Target, a CDI immunity protein domain-containing protein from Finegoldia: MSKFMILPIYYIHNKTTNKGEKTMRDLKIRDEQLLEEALKNNVEGFFQDLQKAFDYGSEDYDEDYFITDDIFDIKVLSDLNKTFFGACYQIAFGGPNIYINTYDNVVEGYWGGTKIIENLEYYLDSLGLDDKFELLETLDDYIEELFECR

Starting design, a 78-residue minibinder: MAIENPEIEVEVSSDDPDILYIVIIMRDLDNPDPRAYVELDITLEKEDGEWQPDSLIEITVPDLEYLADASELVDLLQ

Modelled complex:
């Protein structure tokens, strides 16, 4: 009898004390999982677009497709001599905002107050896209040519 | 490109008095699209009493149509 009567008081106190913290942690985990899924889907989609634009030997290649029409923003890193060091491509806009940055070598995702920043080459390897990294280098070469007027 | 009236801002870094930021924004006044602009972000560092450009300039071009104009703008900084 005494053990069971003590249990209700302890149970109520512990339940009340932890409820708010658990709910906030669950929401944070959900938001991170949603951003992680969006990052994967958008990066995979962007590499399908790169194959369509630049993979001349594949069935996916489309000579009439211009991938730059589907990039939301481009930031070029250069010096005063117009040496091209890379670019930051915005591949998703509004929610989430997703970037592939070749001069900092990162993939970045932002959704509200949540962010994910990953090393570019390691992230692509984790998706099985490491053998397609050359397509991204081809995009950089294309932007470099336009920027340097060569 | 008919870009006129550049917006130029100069700011000394609050964290390091030897760092200067220059922001240049040039808008295409004939195009109402809010993405019809270029932005140059230049960092200068003071070394040995002289302002040296950072080796790097960040160039924002939301619309690739203006990439060549951004390139010409960099030429004017020399």
């Amino acid at each position: 009898m005494s053990k069971f009567m003590i249990l209700p008081i302890y149970y109520i106190h512990n339940k009340t004390t932890n409820k708010g913290e658990k709910t906030m942690r669950d929401l944070k985990i959900r938001d991170e999982q949603l951003l992680e899924e969006a990052l994967k889907n958008n990066v995979e989609g962007f590499f399908q677009d790169l194959q369509k634009a630049f993979d001349y030997g594949s069935e996916d290649y489309d000579e009439d497709y211009f991938i730059t029409d589907d990039i939301f923003d481009i930031k070029v890193l250069s010096d005063l001599n117009k040496t091209f060091f890379g670019a930051c491509y915005q591949i998703a806009f509004g929610g989430p905002n997703i970037y592939i940055n070749t001069y900092d070598n990162v993939v970045e995702g932002y959704w509200g107050g949540t962010k994910i920043i990953e090393n570019l080459e390691y992230y692509l390897d984790s998706l099985g896209l490491d053998d397609k990294f050359e397509l991204l280098e081809t995009l950089d070469d294309y932007i470099e040519e336009l920027f340097e007027c060569r | 490109m008919a870009i006129e009236n550049p917006e130029i801002e100069v700011e000394v870094s609050s964290d390091d008095p030897d760092i200067l930021y220059i922001v240049i924004i040039m808008r295409d006044l004939d195009n109402p699209d809010p993405r019809a602009y270029v932005e140059l972000d230049i960092t200068l560092e003071k070394e040995d009493g002289e302002w040296q450009p950072d080796s790097l300039i960040e160039i924002t071009v939301p619309d690739l149509e203006y990439l060549a104009d951004a390139s010409e703008l960099v030429d004017l900084l020399q």

The site comprised a target strand (F72 to S78), the following loop (D79 to K82), and a helix bearing I143, L146 and F147. The binder's fourth strand paired with the target strand through backbone hydrogen bonds, while its helix lay against the target's helix and loop. All structures and outcomes here were computed, not measured, and real binding may differ. The starting design served as the current lead until a variant outranked it.

The first variant was L67→W + S71→T, in the binder's helix. L67 had rested on target L146 and F147, and S71 had hydrogen-bonded to target K82 and the F147 backbone. The predicted outcome for engagement was a loss. W67 reached target I74, V76 and I143, but T71 made neither bond, and the bulky ring may have displaced neighbouring contacts.

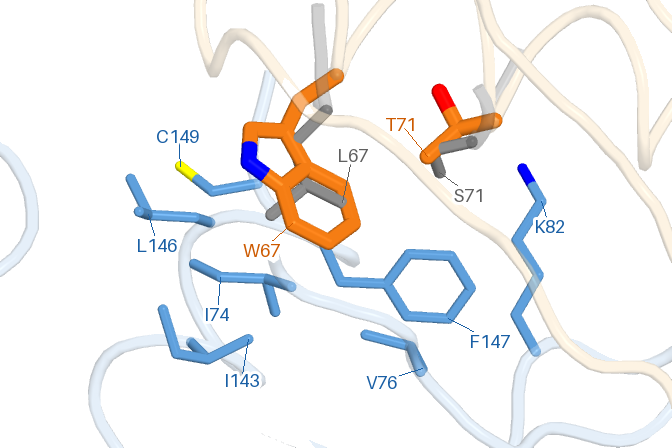
L67→W + S71→T near target I74, V76, K82 and F147, with old side chains gray, new ones orange and target residues blue. The close-ups each come from a single predicted structure, whose polar contacts are dashed; the description keeps to bonds found in a majority of the models.

In I57→L + T60→Q + Q78→N, I57 had paired with target S78, T60 had skimmed the target strand, and terminal Q78 had met target L80. The swaps left an equally good binder in the prediction. The hydrogen bonds at binder positions 57 and 78 survived, and Q60 added one to target D73 without net benefit.

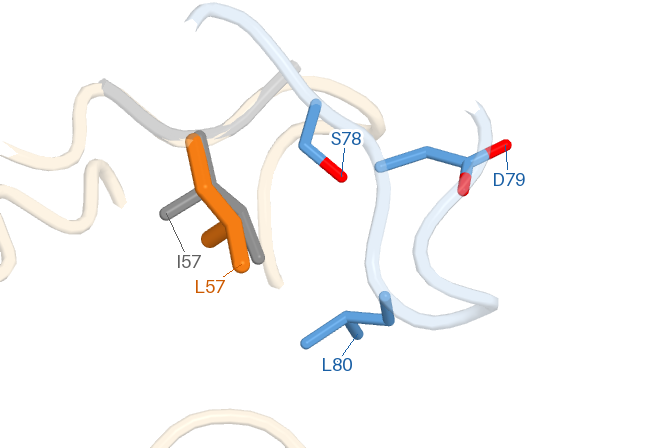
I57→L beside target S78, D79 and L80.

R35→Y + E58→K + L64→R altered R35, bonded to the target F72 backbone, E58, lying against target K75, and loop residue L64, touching target T68, I74 and I143. Modelled affinity fell sharply, and no reliable complex emerged. Positive charges beside a lysine and a largely nonpolar patch were plausible causes.

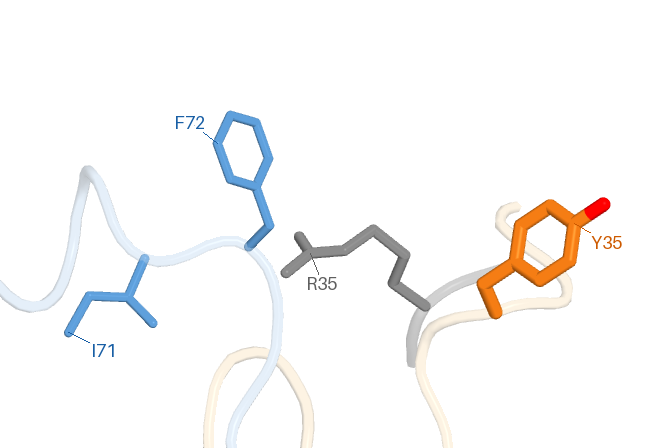
R35→Y, overlaid on the earlier pose, near target I71 and F72.

L67→G + D75→P replaced the leucine on target L146 and F147 and the aspartate salt-bridged to target K82. In this variant, the computed interaction was greatly weakened. G67 hardly reached target F147 and the salt bridge vanished. Glycine and proline may also have destabilized the binder's helix.

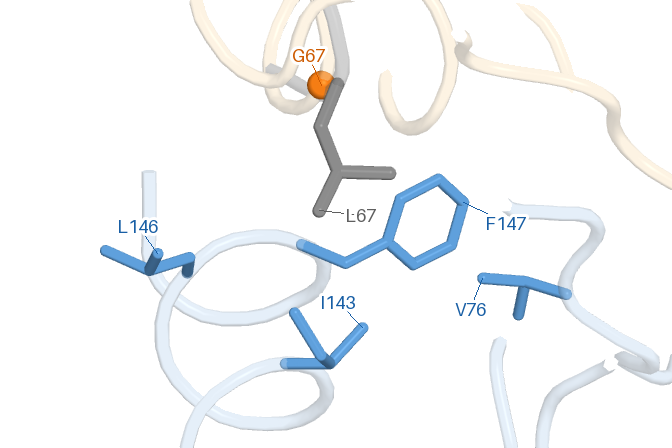
L67→G facing target I143, L146 and F147.

L64→F + S71→E + L77→D changed the binder's contacts with target T68, I74 and I143 (from L64), K82 and F147 (from S71), and L80 (from L77). Against the current lead, the predicted hold was far looser, with no dependable placement. Acids beside target F147 and L80 were possibly costly to bury.

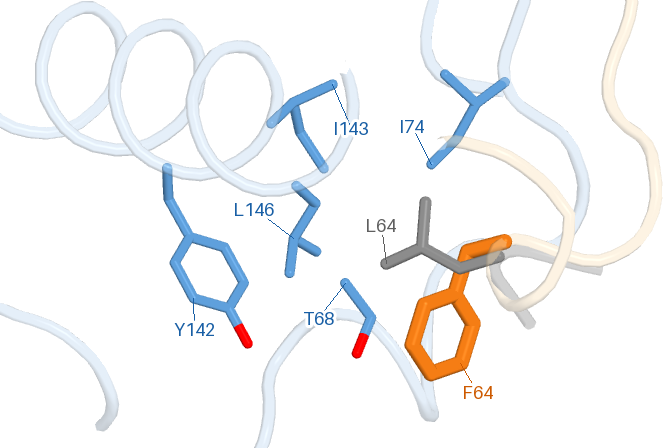
L64→F among target T68, I74, Y142 and I143.

In P53→I + V61→M + L77→W, binder P53 and L77 had both leaned on target L80, while V61 paired with target I74. This form was predicted to grip less tightly. M61 kept the pairing, but I53 lost steady contact and W77 only grazed target L80, suggesting poorer coverage of that leucine.

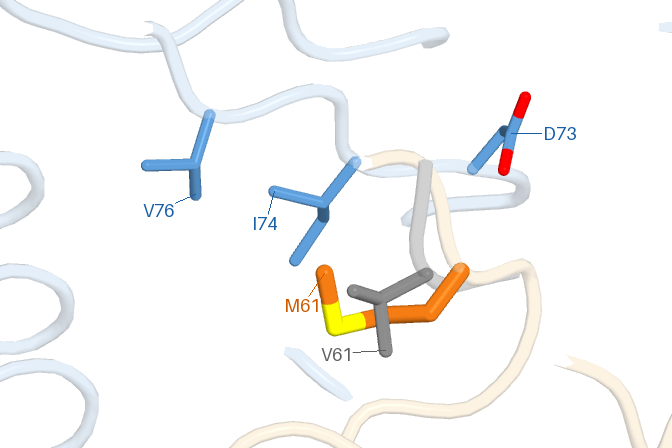
V61→M beside target D73, I74 and V76.

L56→R + E58→M + I59→M involved L56, on target L77 and F85, E58, on target K75, and I59, on target V76 and F147. The expected result for engagement was essentially no change. R56 lost target F85, whereas M58 added target L77 and Y103, and M59 kept isoleucine's contacts. Gains and losses perhaps cancelled.

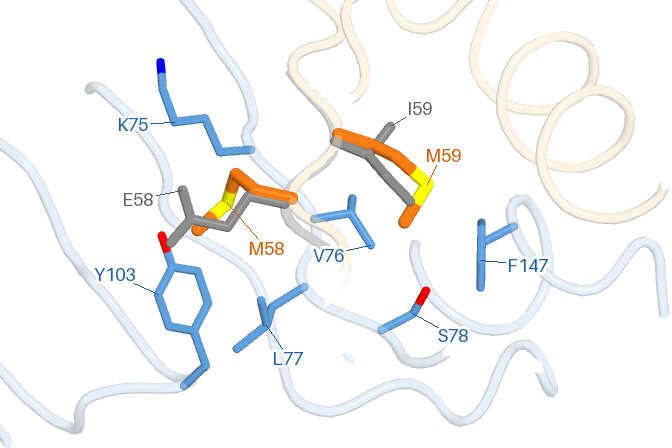
E58→M + I59→M near target K75, V76, Y103 and F147.

P53→D + L56→A + I59→V replaced side chains covering target L80 (P53), L77 and F85 (L56), and V76 and F147 (I59). The swaps left a weaker predicted binder. D53 and A56 made only glancing contact, and V59 stayed paired with target V76 but stopped packing against it. Thinner nonpolar coverage probably added up.

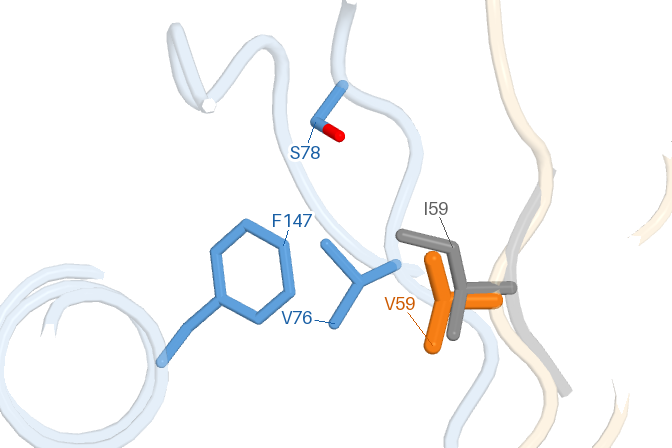
I59→V beside target V76, S78 and F147.

With S55→H + S71→Q + V74→R, the binder changed at peripheral S55, at S71, which bridged target K82 and F147, and at V74, which touched target L80 and K82. Computed affinity dropped steeply. Q71 bonded to the target L146 backbone instead, and R74 reached the target F147 backbone but sat near target K82. Charge repulsion and loss of the compact serine likely contributed.

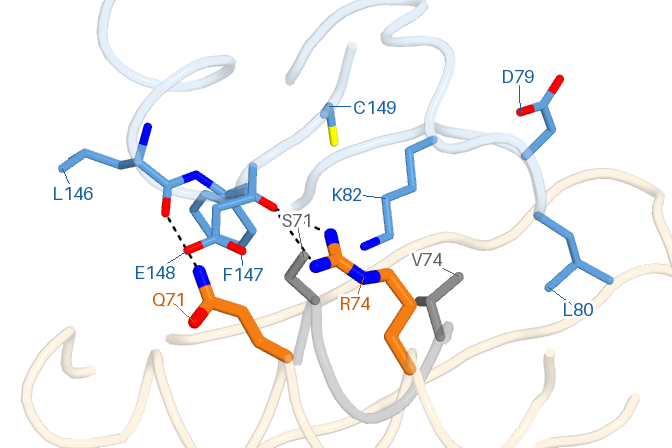
S71→Q + V74→R around target K82, L146, F147 and E148.

S55→N + I59→E + V61→G altered peripheral S55 and the strand residues paired with target V76 and I74. Here the modelled interaction was much weakened. E59 formed a salt bridge with target K75, both pairings disappeared, and target S78 paired with binder L56 instead of I57. The strand had apparently slipped out of register without its nonpolar side chains.

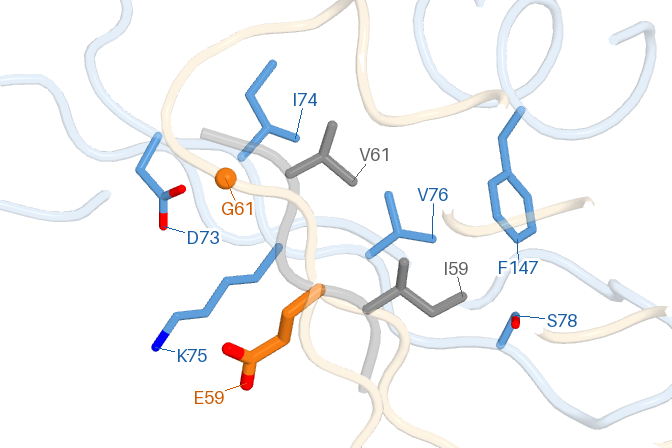
I59→E + V61→G along target I74, K75, V76 and S78.

I59→V + V61→I changed the same two residues opposite target V76 and I74. Compared with the current lead, the predicted hold was about as firm. Both backbone pairings persisted, although V59 no longer packed against target V76. Branched nonpolar residues, which suit strands, seemed to preserve the register.

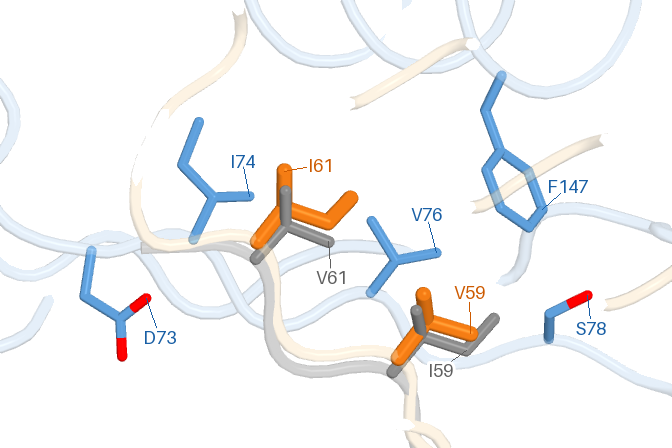
I59→V + V61→I facing target I74, V76 and F147.

In L64→A + A68→P, L64 had touched target T68, I74 and I143, while helix residue A68 had no steady partner. This form gripped more tightly in the prediction and became the current lead, carrying both swaps forward. A64 kept only target T68, and P68 brushed target L146 and C149. Binder L67 gained target I143, and R35 bonded to the target I71 backbone. The binder may have settled more closely, though neither swap was tested alone.

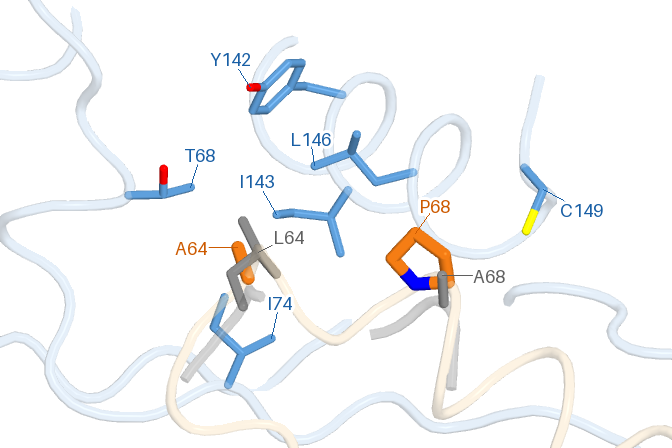
L64→A + A68→P near target T68, I143, L146 and C149.

I59→Q + P62→R + S71→D replaced I59, on target V76 and F147, P62, on target D73, and S71, bonded to target K82 and F147. The predicted outcome was a large loss of engagement, with no credible bound arrangement. Greater polarity around target F147 could have been responsible.

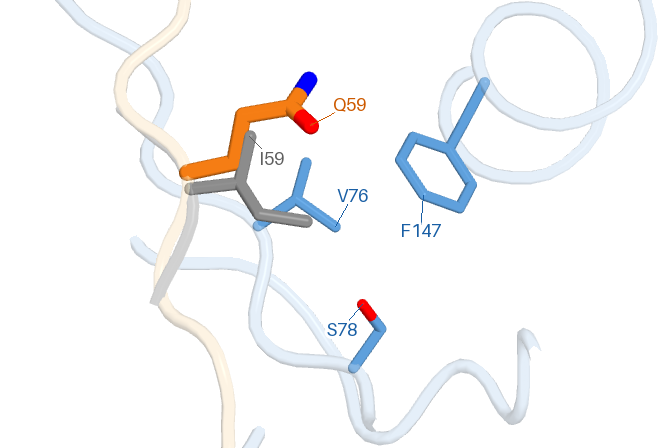
I59→Q beside target V76, S78 and F147.

In V23→T + D54→P + T60→Q, V23 had made no steady target contact, D54 had grazed target L80, and T60 had skimmed target D73 to K75. The swaps left a stronger predicted binder, and all three entered the current lead. P54 packed against target L80, Q60 hydrogen-bonded to target D73, and T23 stayed out of contact. Since Q60 had earlier appeared without a net gain, proline's packing or loop stiffening was a plausible but unproven explanation.

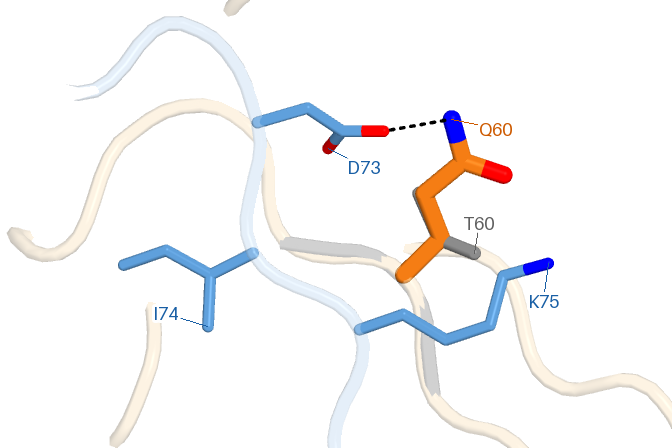
T60→Q beside target D73, I74 and K75.

V61→L + A70→M + D75→E modified V61, paired with target I74, A70, just reaching target F147, and D75, salt-bridged to target K82. Expected affinity fell a long way, and the binder could not be placed reliably. No contacts were available to explain this, though crowding by larger side chains was possible.

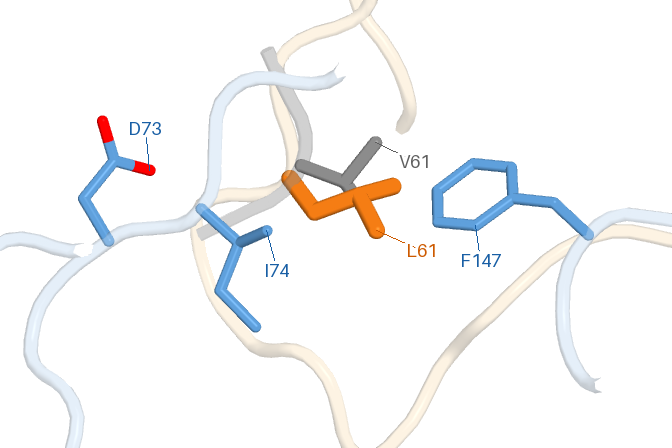
V61→L near target D73, I74 and F147.

I59→K + V61→E + L77→S changed the strand residues opposite target V76 and I74 and the helix leucine on target L80. In this variant, the predicted interaction was severely weakened, leaving no trustworthy complex. As with E59 earlier, charge seemed ill suited to this nonpolar face of the strand.

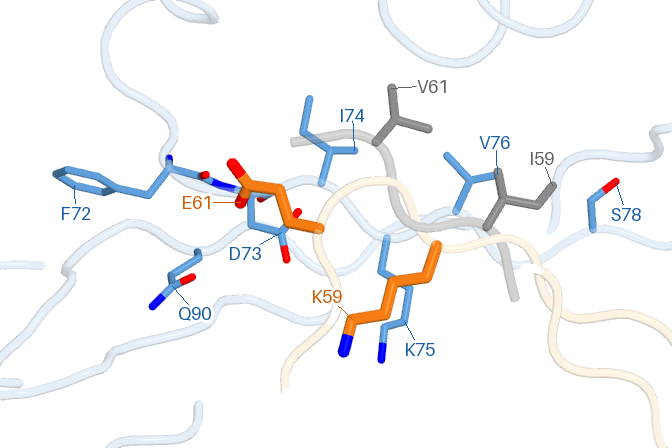
I59→K + V61→E, overlaid on the earlier pose, along target F72 to V76.

Q60→F + D75→K replaced the hydrogen-bond partner of target D73 and the salt-bridge partner of target K82. Judged against the current lead, the computed hold was looser. F60 lay against target K75, which also gained a salt bridge from binder E58, but the new lysine found no steady partner. Losing the two original polar links probably outweighed those gains.

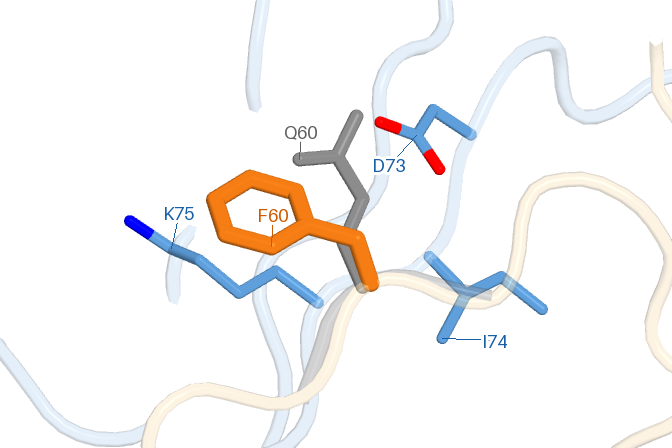
Q60→F beside target D73, I74 and K75.

In S55→N + L67→Q + Q78→L, S55 had been peripheral, L67 had nestled among target I143, L146 and F147, and Q78 had bonded to the target L80 backbone. This form was predicted to grip far less tightly. Q67 lost target I143, L78 traded its hydrogen bond for packing, and binder L77 left target L80. A polar amide on the nonpolar patch was a likely contributor.

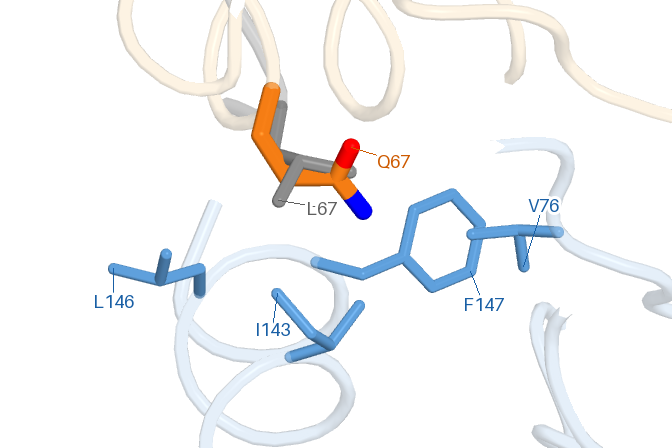
L67→Q facing target I143, L146 and F147.

The best design overall carried V23→T + D54→P + T60→Q + L64→A + A68→P. It ranked far above the start in the predictions, with a confidently modelled interface.

Final sequence: MAIENPEIEVEVSSDDPDILYITIIMRDLDNPDPRAYVELDITLEKEDGEWQPPSLIEIQVPDAEYLPDASELVDLLQ

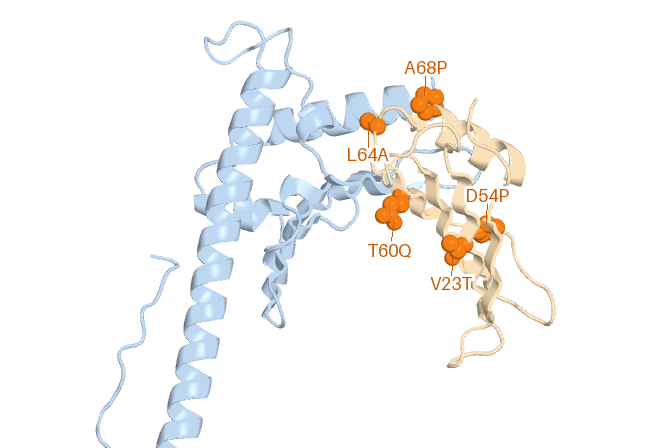
The final complex, with the target pale blue, the binder pale orange and side chains differing from the start as orange spheres.

For this target, the predictions favored a binder strand whose positions 57, 59 and 61 paired with target S78, V76 and I74 and carried nonpolar side chains. Isoleucine or leucine served at 57, isoleucine, methionine or valine at 59, and valine or isoleucine at 61. On the binder's helix, they favored leucine at 67 against target I143, L146 and F147, a small serine at 71 bonding to target K82 and the F147 backbone, and valine at 74 with aspartate at 75 beside target K82. Target L80 was best covered by binder P54, I57 and L77. Alanine at 64 with proline at 68 was favored as a pair, and glutamine at 60 suited target D73.

The disfavored variants put polar or charged residues at binder positions 59, 61, 67 or 77, positive charge near target K82, larger residues at 71, or glycine at 61 or 67. Because every variant combined swaps, these single-position preferences remained inferences.